# Redesigning a nanobody against McjB

The starting design was a 117-residue nanobody aimed at a *Cellulosimicrobium* protein containing a microcin J25-processing McjB C-terminal domain. The structures here are computed rather than measured, so read every effect on binding as a prediction.

Target sequence: MSVRSAVGAFWRGARRLPPRQWPGVLRTVALVACVETGLRTARLPRVARWLGVPLAEAGPCAGSGTPGATGSEPMPLELAPRERAGVRDARRVLSVPGVDGTCLRQALVVGHVLRRRGPRLVLGVAKRDGTVSAHAWVEVQGWVVDDFHLHAGRPAGFERLPATPA

Starting nanobody: QVQLVESGGGLVQAGGSLRLSCAASGITLSFFTVAWYRQDPGKQRALVARIYSSISTYYDDSVKGRFTISRDNAKNTVHLQMNSLKPEDTAVYYCNADDYIERLNYWGQGTQVTVSS

Predicted complex (target, then binder):
């Protein structure tokens, strides 16, 4: 995919949005640029602190919220309208072809959107069939935000890493 | 028009395997949390397995190690591989897709799984 094609696709998608949504999308583009710059110029704990999404403290993985044991779809954290719009904008911007949407960047951007709720950035690892995988997500008020989805529990099979000192 | 279509159910002997598929039209499943629920006669639907991302999954304790949920974003489908089936796995299985951000939730019509002893 060429750079020119990616830019064209971005603008075509952006022009489909109502004009009142443009300020949020543009602010989110700026936020992503700040996250990218921060990750290239500073250590993760510092970037996370500046964004209001400090690394979680080391400790046992606590199941936050109630996973649905009997078909429980309801009871997710109710986001304020501005927060929901911010997460939507983050998904839009980080899903554009050519934009680096790694789990870490998603967690930092979404965590910043939810910063008034006291979110924590969590780093985890899993071993599955002899393969080790690393993943980053956000925990907020007993909920998990991972891959732009709000969950009633941590990603299955991942163990939290100890918090990195500031 | 959004539609989730389950397939792959049927009759199987205990110890056998089935692979359920949930194919979507009108939506892109990669933006959805996708889950399989089961419904026993006279009971509410119960969560069996859920996939949040390509590596984040949840399984009910009764199916851990026997069932595997997986996502194929290229084909816009989600699968439930059901191995070592038991008669108590007999139920109607439903596919559910939920996008919390857009406040969208969709259900399929269900597929019957019958495990004979």
């Amino acid at each position: 995919m060429s750079v020119r094609s990616a830019v064209g696709a971005f603008w075509r998608g952006a022009r489909r949005l109502p004009p009142r949504q443009w300020p949020g999308v543009l602010r989110t583009v700026a936020l992503v640029a700040c996250v990218e710059t921060g990750l290239r110029t500073a250590r993760l704990p510092r970037v996370a602190r500046w964004l209001g999404v400090p690394l979680a403290e080391a400790g046992p993985c606590a199941g936050s919220g109630t996973p649905g044991a009997t078909g429980s779809e309801p009871m997710p954290l109710e986001l304020a309208p501005r927060e929901r719009a911010g997460v939507r904008d983050a998904r839009r911007v980080l899903s554009v072809p050519g934009v680096d949407g790694t789990c870490l960047r998603q967690a930092l951007v979404v965590g910043h959107v939810l910063r008034r709720r006291g979110p924590r950035l969590v780093l985890g690892v899993a071993k599955r069939d002899g393969t080790v995988s690393a993943h980053a997500w956000v925990e907020v008020q007993g909920w998990v935000v991972d891959d732009f989805h709000l969950h009633a529990g941590r990603p299955a099979g991942f163990e939290r890493l100890p918090a990195t000192p500031a | 028009q959004v539609q989730l279509v389950e397939s792959g159910g049927g009759l199987v002997q205990a110890g056998g395997s089935l692979r359920l598929s949930c194919a979507a039209s009108g939506i892109t499943l990669s933006f959805f949390t996708v889950a399989w629920y089961r419904q026993d006669p006279g009971k509410q639907r119960a969560l069996v397995a859920r996939i949040y991302s390509s590596i984040s999954t949840y399984y009910d304790d009764s199916v851990k190690g026997r069932f595997t949920i997986s996502r194929d974003n290229a084909k816009n489908t989600v699968h439930l591989q059901m191995n070592s089936l038991k008669p108590e796995d007999t139920a109607v299985y439903y596919c559910n897709a939920d996008d919390y951000i857009e406040r969208l939730n969709y259900w399929g019509q269900g597929t019957q799984v019958t495990v004979s002893s």

Numbering runs sequentially along each chain, without an antibody scheme. The nanobody's CDR3 loop lay against a helical stretch carrying target R84, R88 and R91. CDR1 reached target H149 and R91, while CDR2 covered target H135, D146, D147, H151 and F158 and formed a backbone hydrogen bond with A156.

## 1. D99G and I101P

In CDR3, D99 formed a salt bridge with target R91. I101 rested on target V87, R88 and R91, its backbone hydrogen-bonded to R88.

The predicted effect of replacing both was negative, and no reliable pose emerged. Glycine removes the charge and proline constrains the backbone, so either could have unsettled the loop.

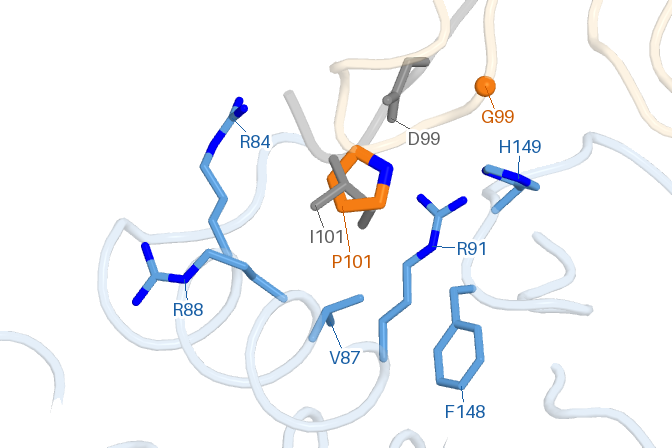
D99G and I101P near target V87, R88 and R91, with old side chains in gray, new ones in orange and target residues in blue. These views use one predicted model apiece and draw its polar contacts as dashes; the description keeps to bonds found in a majority of the models.

## 2. F31L, F32Y and R103D

In CDR1, F31 leaned on target R91 and F32 grazed H149. CDR3's R103 lay against target R84, pairing like charges.

This variant was predicted to be harmful. An acid near R84 looks sensible, but the placement was too uncertain for contacts to explain the result.

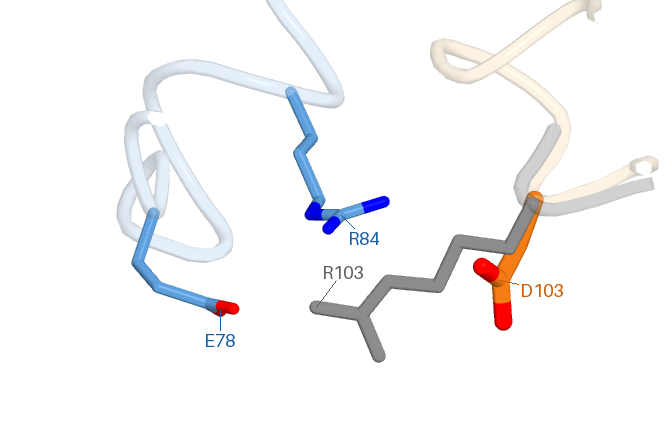
R103D with target E78 and R84.

## 3. I101Y, E102G and R103Y

These CDR3 residues all faced the target's arginines: I101 packed against the helix, E102 formed salt bridges with R88 and R91, and R103 touched R84.

The predicted effect was negative, with no dependable pose. Losing the acid may have mattered, as may the bulk of two new rings.

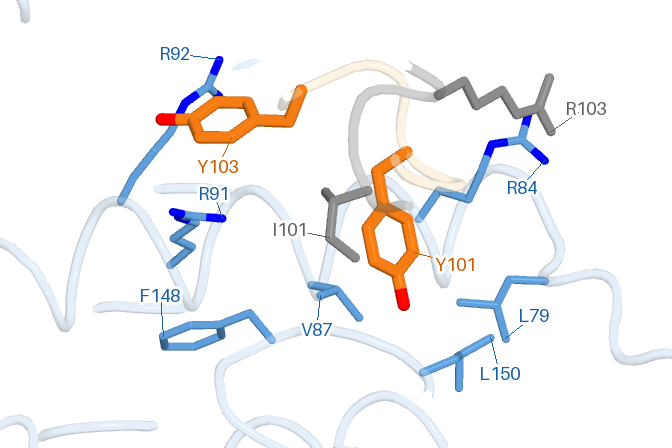
I101Y and R103Y near target R84, V87 and R91.

## 4. I55L and S56K

In CDR2, I55 sat on target H135 and F158, while S56 hydrogen-bonded to target D146 and touched P155.

The pair was predicted to be harmful, leaving the starting nanobody as the working design. The variant could not be placed reliably. Perhaps a long, charged lysine fitted poorly, though leucine's different branching could also have contributed.

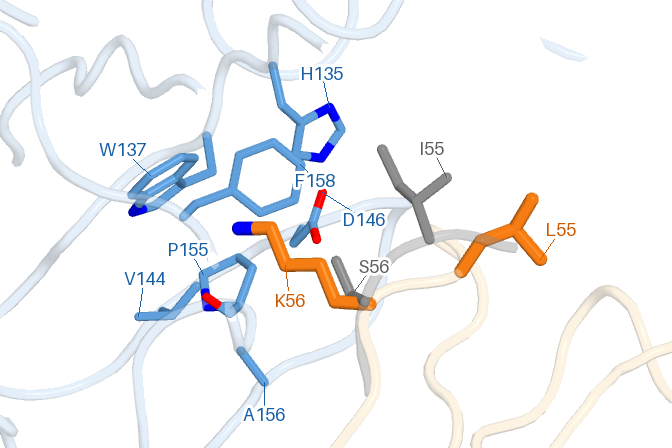
I55L and S56K, laid onto the earlier pose, with target H135, D146 and F158.

## 5. T33S and Y52L

CDR1's T33 made a backbone hydrogen bond to target H149, and CDR2's Y52 rested against target H151.

The predicted effect was strongly positive, and both substitutions entered the working design. The nanobody shifted, with S33 against target H149 and L52 against D146, D147 and H149. Binder R50 now met H151, and binder S53 and S54 gained backbone hydrogen bonds to D147. Smaller side chains probably let the loops settle closer, although neither substitution was tested alone.

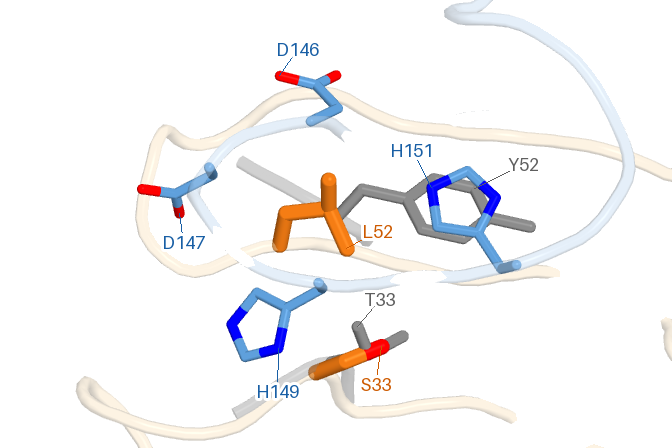
T33S and Y52L with target D146, D147, H149 and H151.

## 6. S33L and S54N

Binder S33 touched target H149, while S54 in CDR2 lay against target D147 and made a backbone hydrogen bond to it.

Enlarging both was predicted to be harmful. L33 reached target H149 and H151, and N54 still touched D147, but the hydrogen bond was gone. The added bulk may have disturbed a close fit.

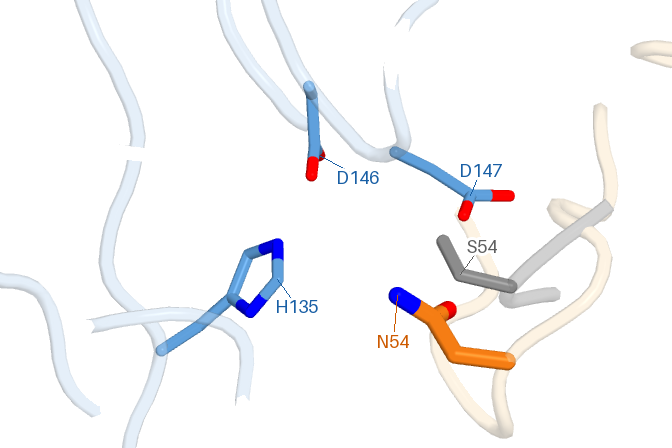
S54N beside target H135, D146 and D147.

## 7. F31L and F32Y

In the working design, these two CDR1 phenylalanines only brushed target H149.

The substitutions were predicted to be helpful and were carried forward. L31 and Y32 made equally faint contact, so the interface does not explain the gain. Both had appeared in variant 2, but on a different background and alongside R103D.

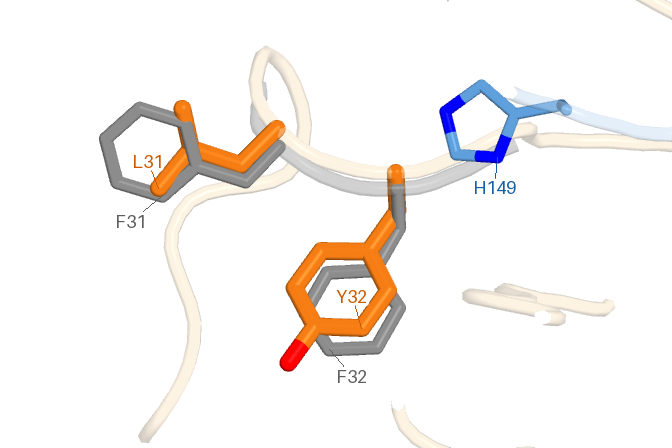
F31L and F32Y near target H149.

## 8. S33T, L52Y and D98E

Binder S33 now touched target H149 and H151, hydrogen-bonding to the latter. L52 lay against target D146, D147 and H149, and CDR3's D98 skimmed the two histidines.

The predicted effect was strongly negative. The pose moved: T33 scarcely reached H149, Y52 returned to H151, and E98 found no steady partner. Binder R50 lost its packing on H151 and S56 its hydrogen bonds to target H135 and D146, although Y58 gained one to the backbone of target G71. This mirrors variant 5, suggesting that the reversions were responsible, though D98E cannot be excluded.

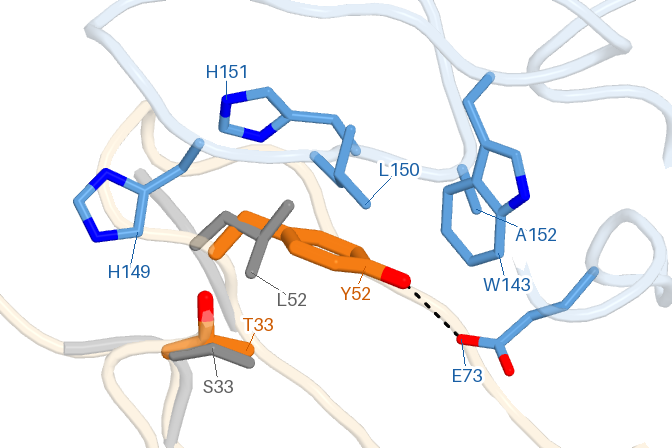
S33T and L52Y near target H149, L150 and H151, with the old binder laid onto the new pose.

## 9. Y58F and Y100D

CDR2's Y58 hydrogen-bonded to target D146 and covered G153, R154 and P155. CDR3's Y100 nestled among target L79, R84 and L150, with hydrogen bonds to R84 and the backbones of L77 and L79.

Replacing these tyrosines was predicted to be very harmful. F58 lost its hydrogen bond but kept its packing and added target H151. D100 hardly engaged the target, and binder I101 lost its backbone bond to R88. Position 100 was the likelier cause, since a short acid cannot fill an aromatic ring's space.

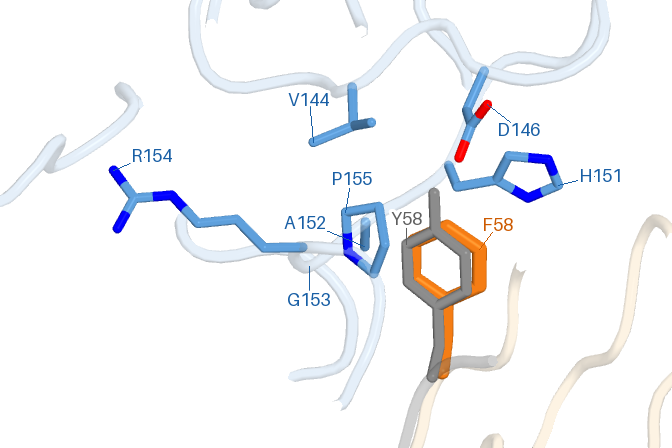
Y58F with target D146, H151, G153, R154 and P155.

## 10. S53G, S56L and R103D

In CDR2, S53 grazed target D147 and S56 hydrogen-bonded to target H135 and D146. Binder R103 still sat against the like-charged R84.

The predicted effect was positive, and all three joined the working design. L56 packed among target H135, W137, D146, P155 and F158, while G53 and D103 made little contact. Binder L31 gained a backbone hydrogen bond to H149, L52 traded D146 and D147 for L150, and Y58 lost its bond to D146. Filling a largely aromatic pocket plausibly outweighed the lost hydrogen bonds, though relief of charge repulsion may have helped too.

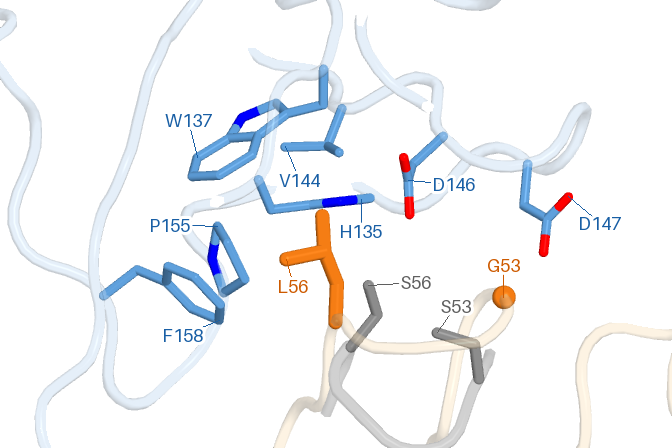
S53G and S56L with target H135, W137, D147, P155 and F158.

## 11. L52Y and L56S

Binder L52 contacted target H149, L150 and H151, and L56 occupied the pocket by target W137.

Restoring the original residues had a strongly negative predicted effect. The nanobody shifted, and Y52 and S56 both ended up on target H151. Binder L31 and R50 lost their hydrogen bonds to H149 and H151, respectively, and a new salt bridge from R50 to target E73 did not compensate. Together, the leucines appear to have held CDR2 in place.

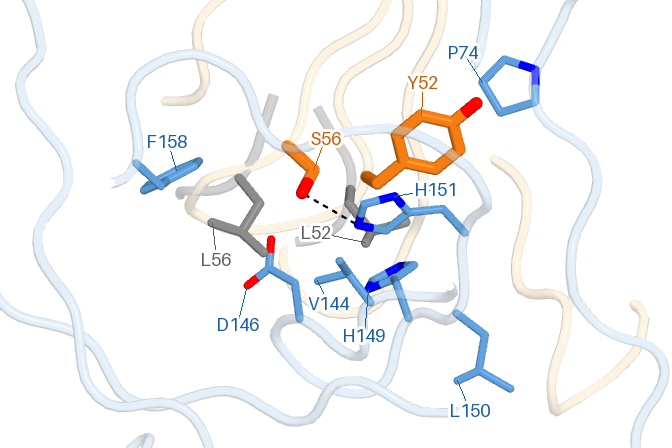
L52Y and L56S near target D146, H149, H151 and F158.

## 12. R50K and D99Y

CDR2's R50 packed against target H151 and hydrogen-bonded to it, while binder D99 paired with target R91.

The change was predicted to be harmful. K50 kept both interactions, and Y99 hydrogen-bonded to R91 and touched H149. However, R91 lost its salt bridges to binder positions 99 and 102, which probably cost more than a new one between binder D103 and target R84 returned.

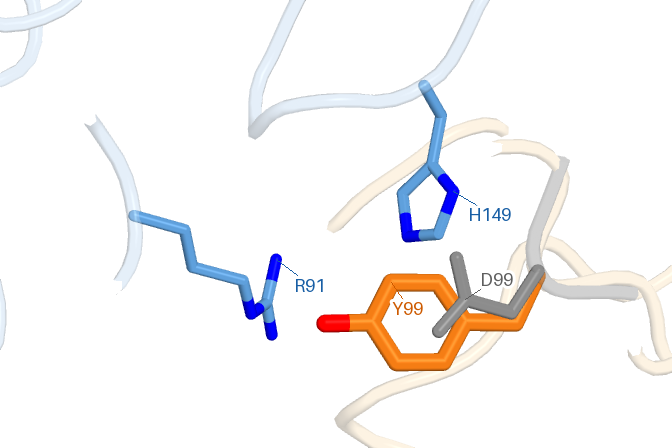
D99Y with target R91 and H149.

## 13. Y32T and E102D

Binder Y32 lightly touched target H149, and E102 formed salt bridges with target R88 and R91.

These substitutions were predicted to be harmless but offered no clear gain, so the working design stayed unchanged. T32 remained peripheral and D102 kept both salt bridges, suggesting that charge mattered more than length at 102.

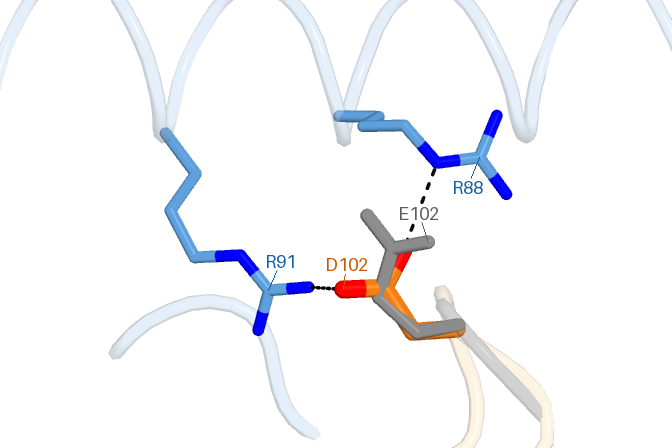
E102D with target R88 and R91.

## 14. L31I, L56P and I101V

Binder L31 made a backbone hydrogen bond to target H149, and L56 filled the aromatic pocket. I101 lay along target R84, V87 and R88.

The combination was predicted to be very harmful and gave no trustworthy pose. Proline is a plausible culprit, as it would reduce pocket packing and constrain the backbone beside binder T57, but the other substitutions may share the blame.

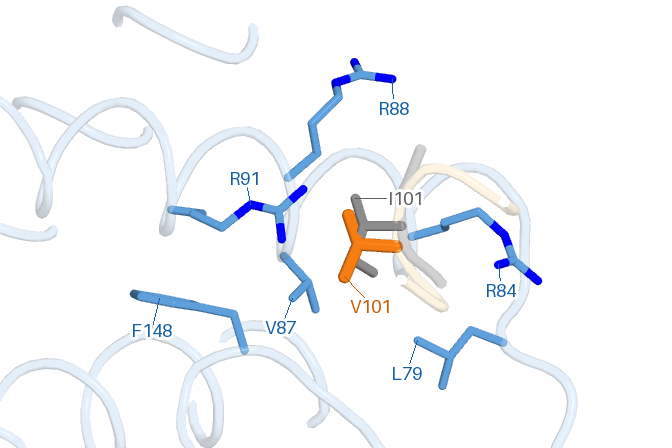
I101V near target R84, V87 and R88.

## 15. S33G and Y58R

Binder S33 rested on target H149. Y58 spread across target H151, G153, R154 and P155, hydrogen-bonding to the G153 backbone.

Here the predicted effect was strongly negative, and the pose was uncertain. Arginine may have been a poor replacement for the ring, and glycine may have loosened CDR1.

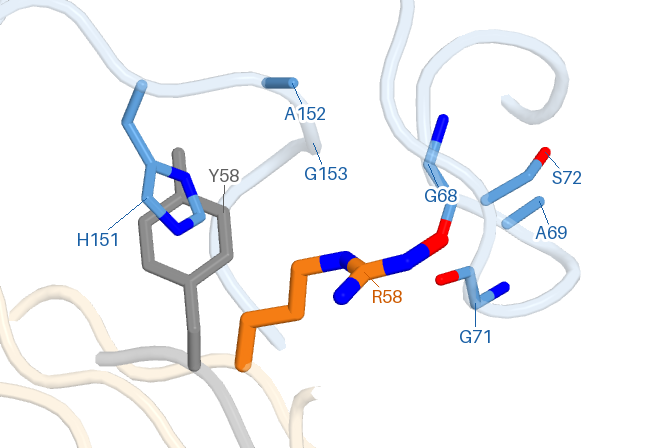
Y58R with target H151, A152 and G153.

## What this target wants from a binder

The best design was variant 10, carrying F31L, F32Y, T33S, Y52L, S53G, S56L and R103D. It was predicted to be far better than the start, with a confidently modelled interface.

Final sequence: QVQLVESGGGLVQAGGSLRLSCAASGITLSLYSVAWYRQDPGKQRALVARILGSILTYYDDSVKGRFTISRDNAKNTVHLQMNSLKPEDTAVYYCNADDYIEDLNYWGQGTQVTVSS

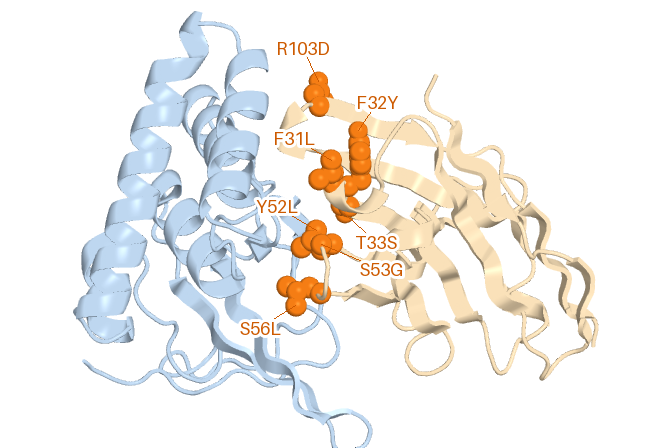
The final complex, with the target in pale blue, the binder in pale orange and side chains that differ from the start as orange spheres.

Around target H149 and H151, the predictions favor serine at binder position 33 and leucine at 52. They also favor leucine at 56, next to I55, for the pocket lined by target H135, W137 and F158. Binder T57 adds a backbone bond to target A156, and the ring at 58 covers target G153 to P155.

On the target's helical side, they favor a CDR3 with tyrosine at 100, a hydrophobic residue such as isoleucine at 101, and acids at 99 and 102 facing the arginines. Either glutamate or aspartate appears to serve at 102.

The predictions argue against tyrosine at 52, proline at 56 or 101, charged replacements for the rings at 58 and 100, and loss of the acids at 99 and 102. Because every variant combined substitutions, these preferences for individual positions remain inferences.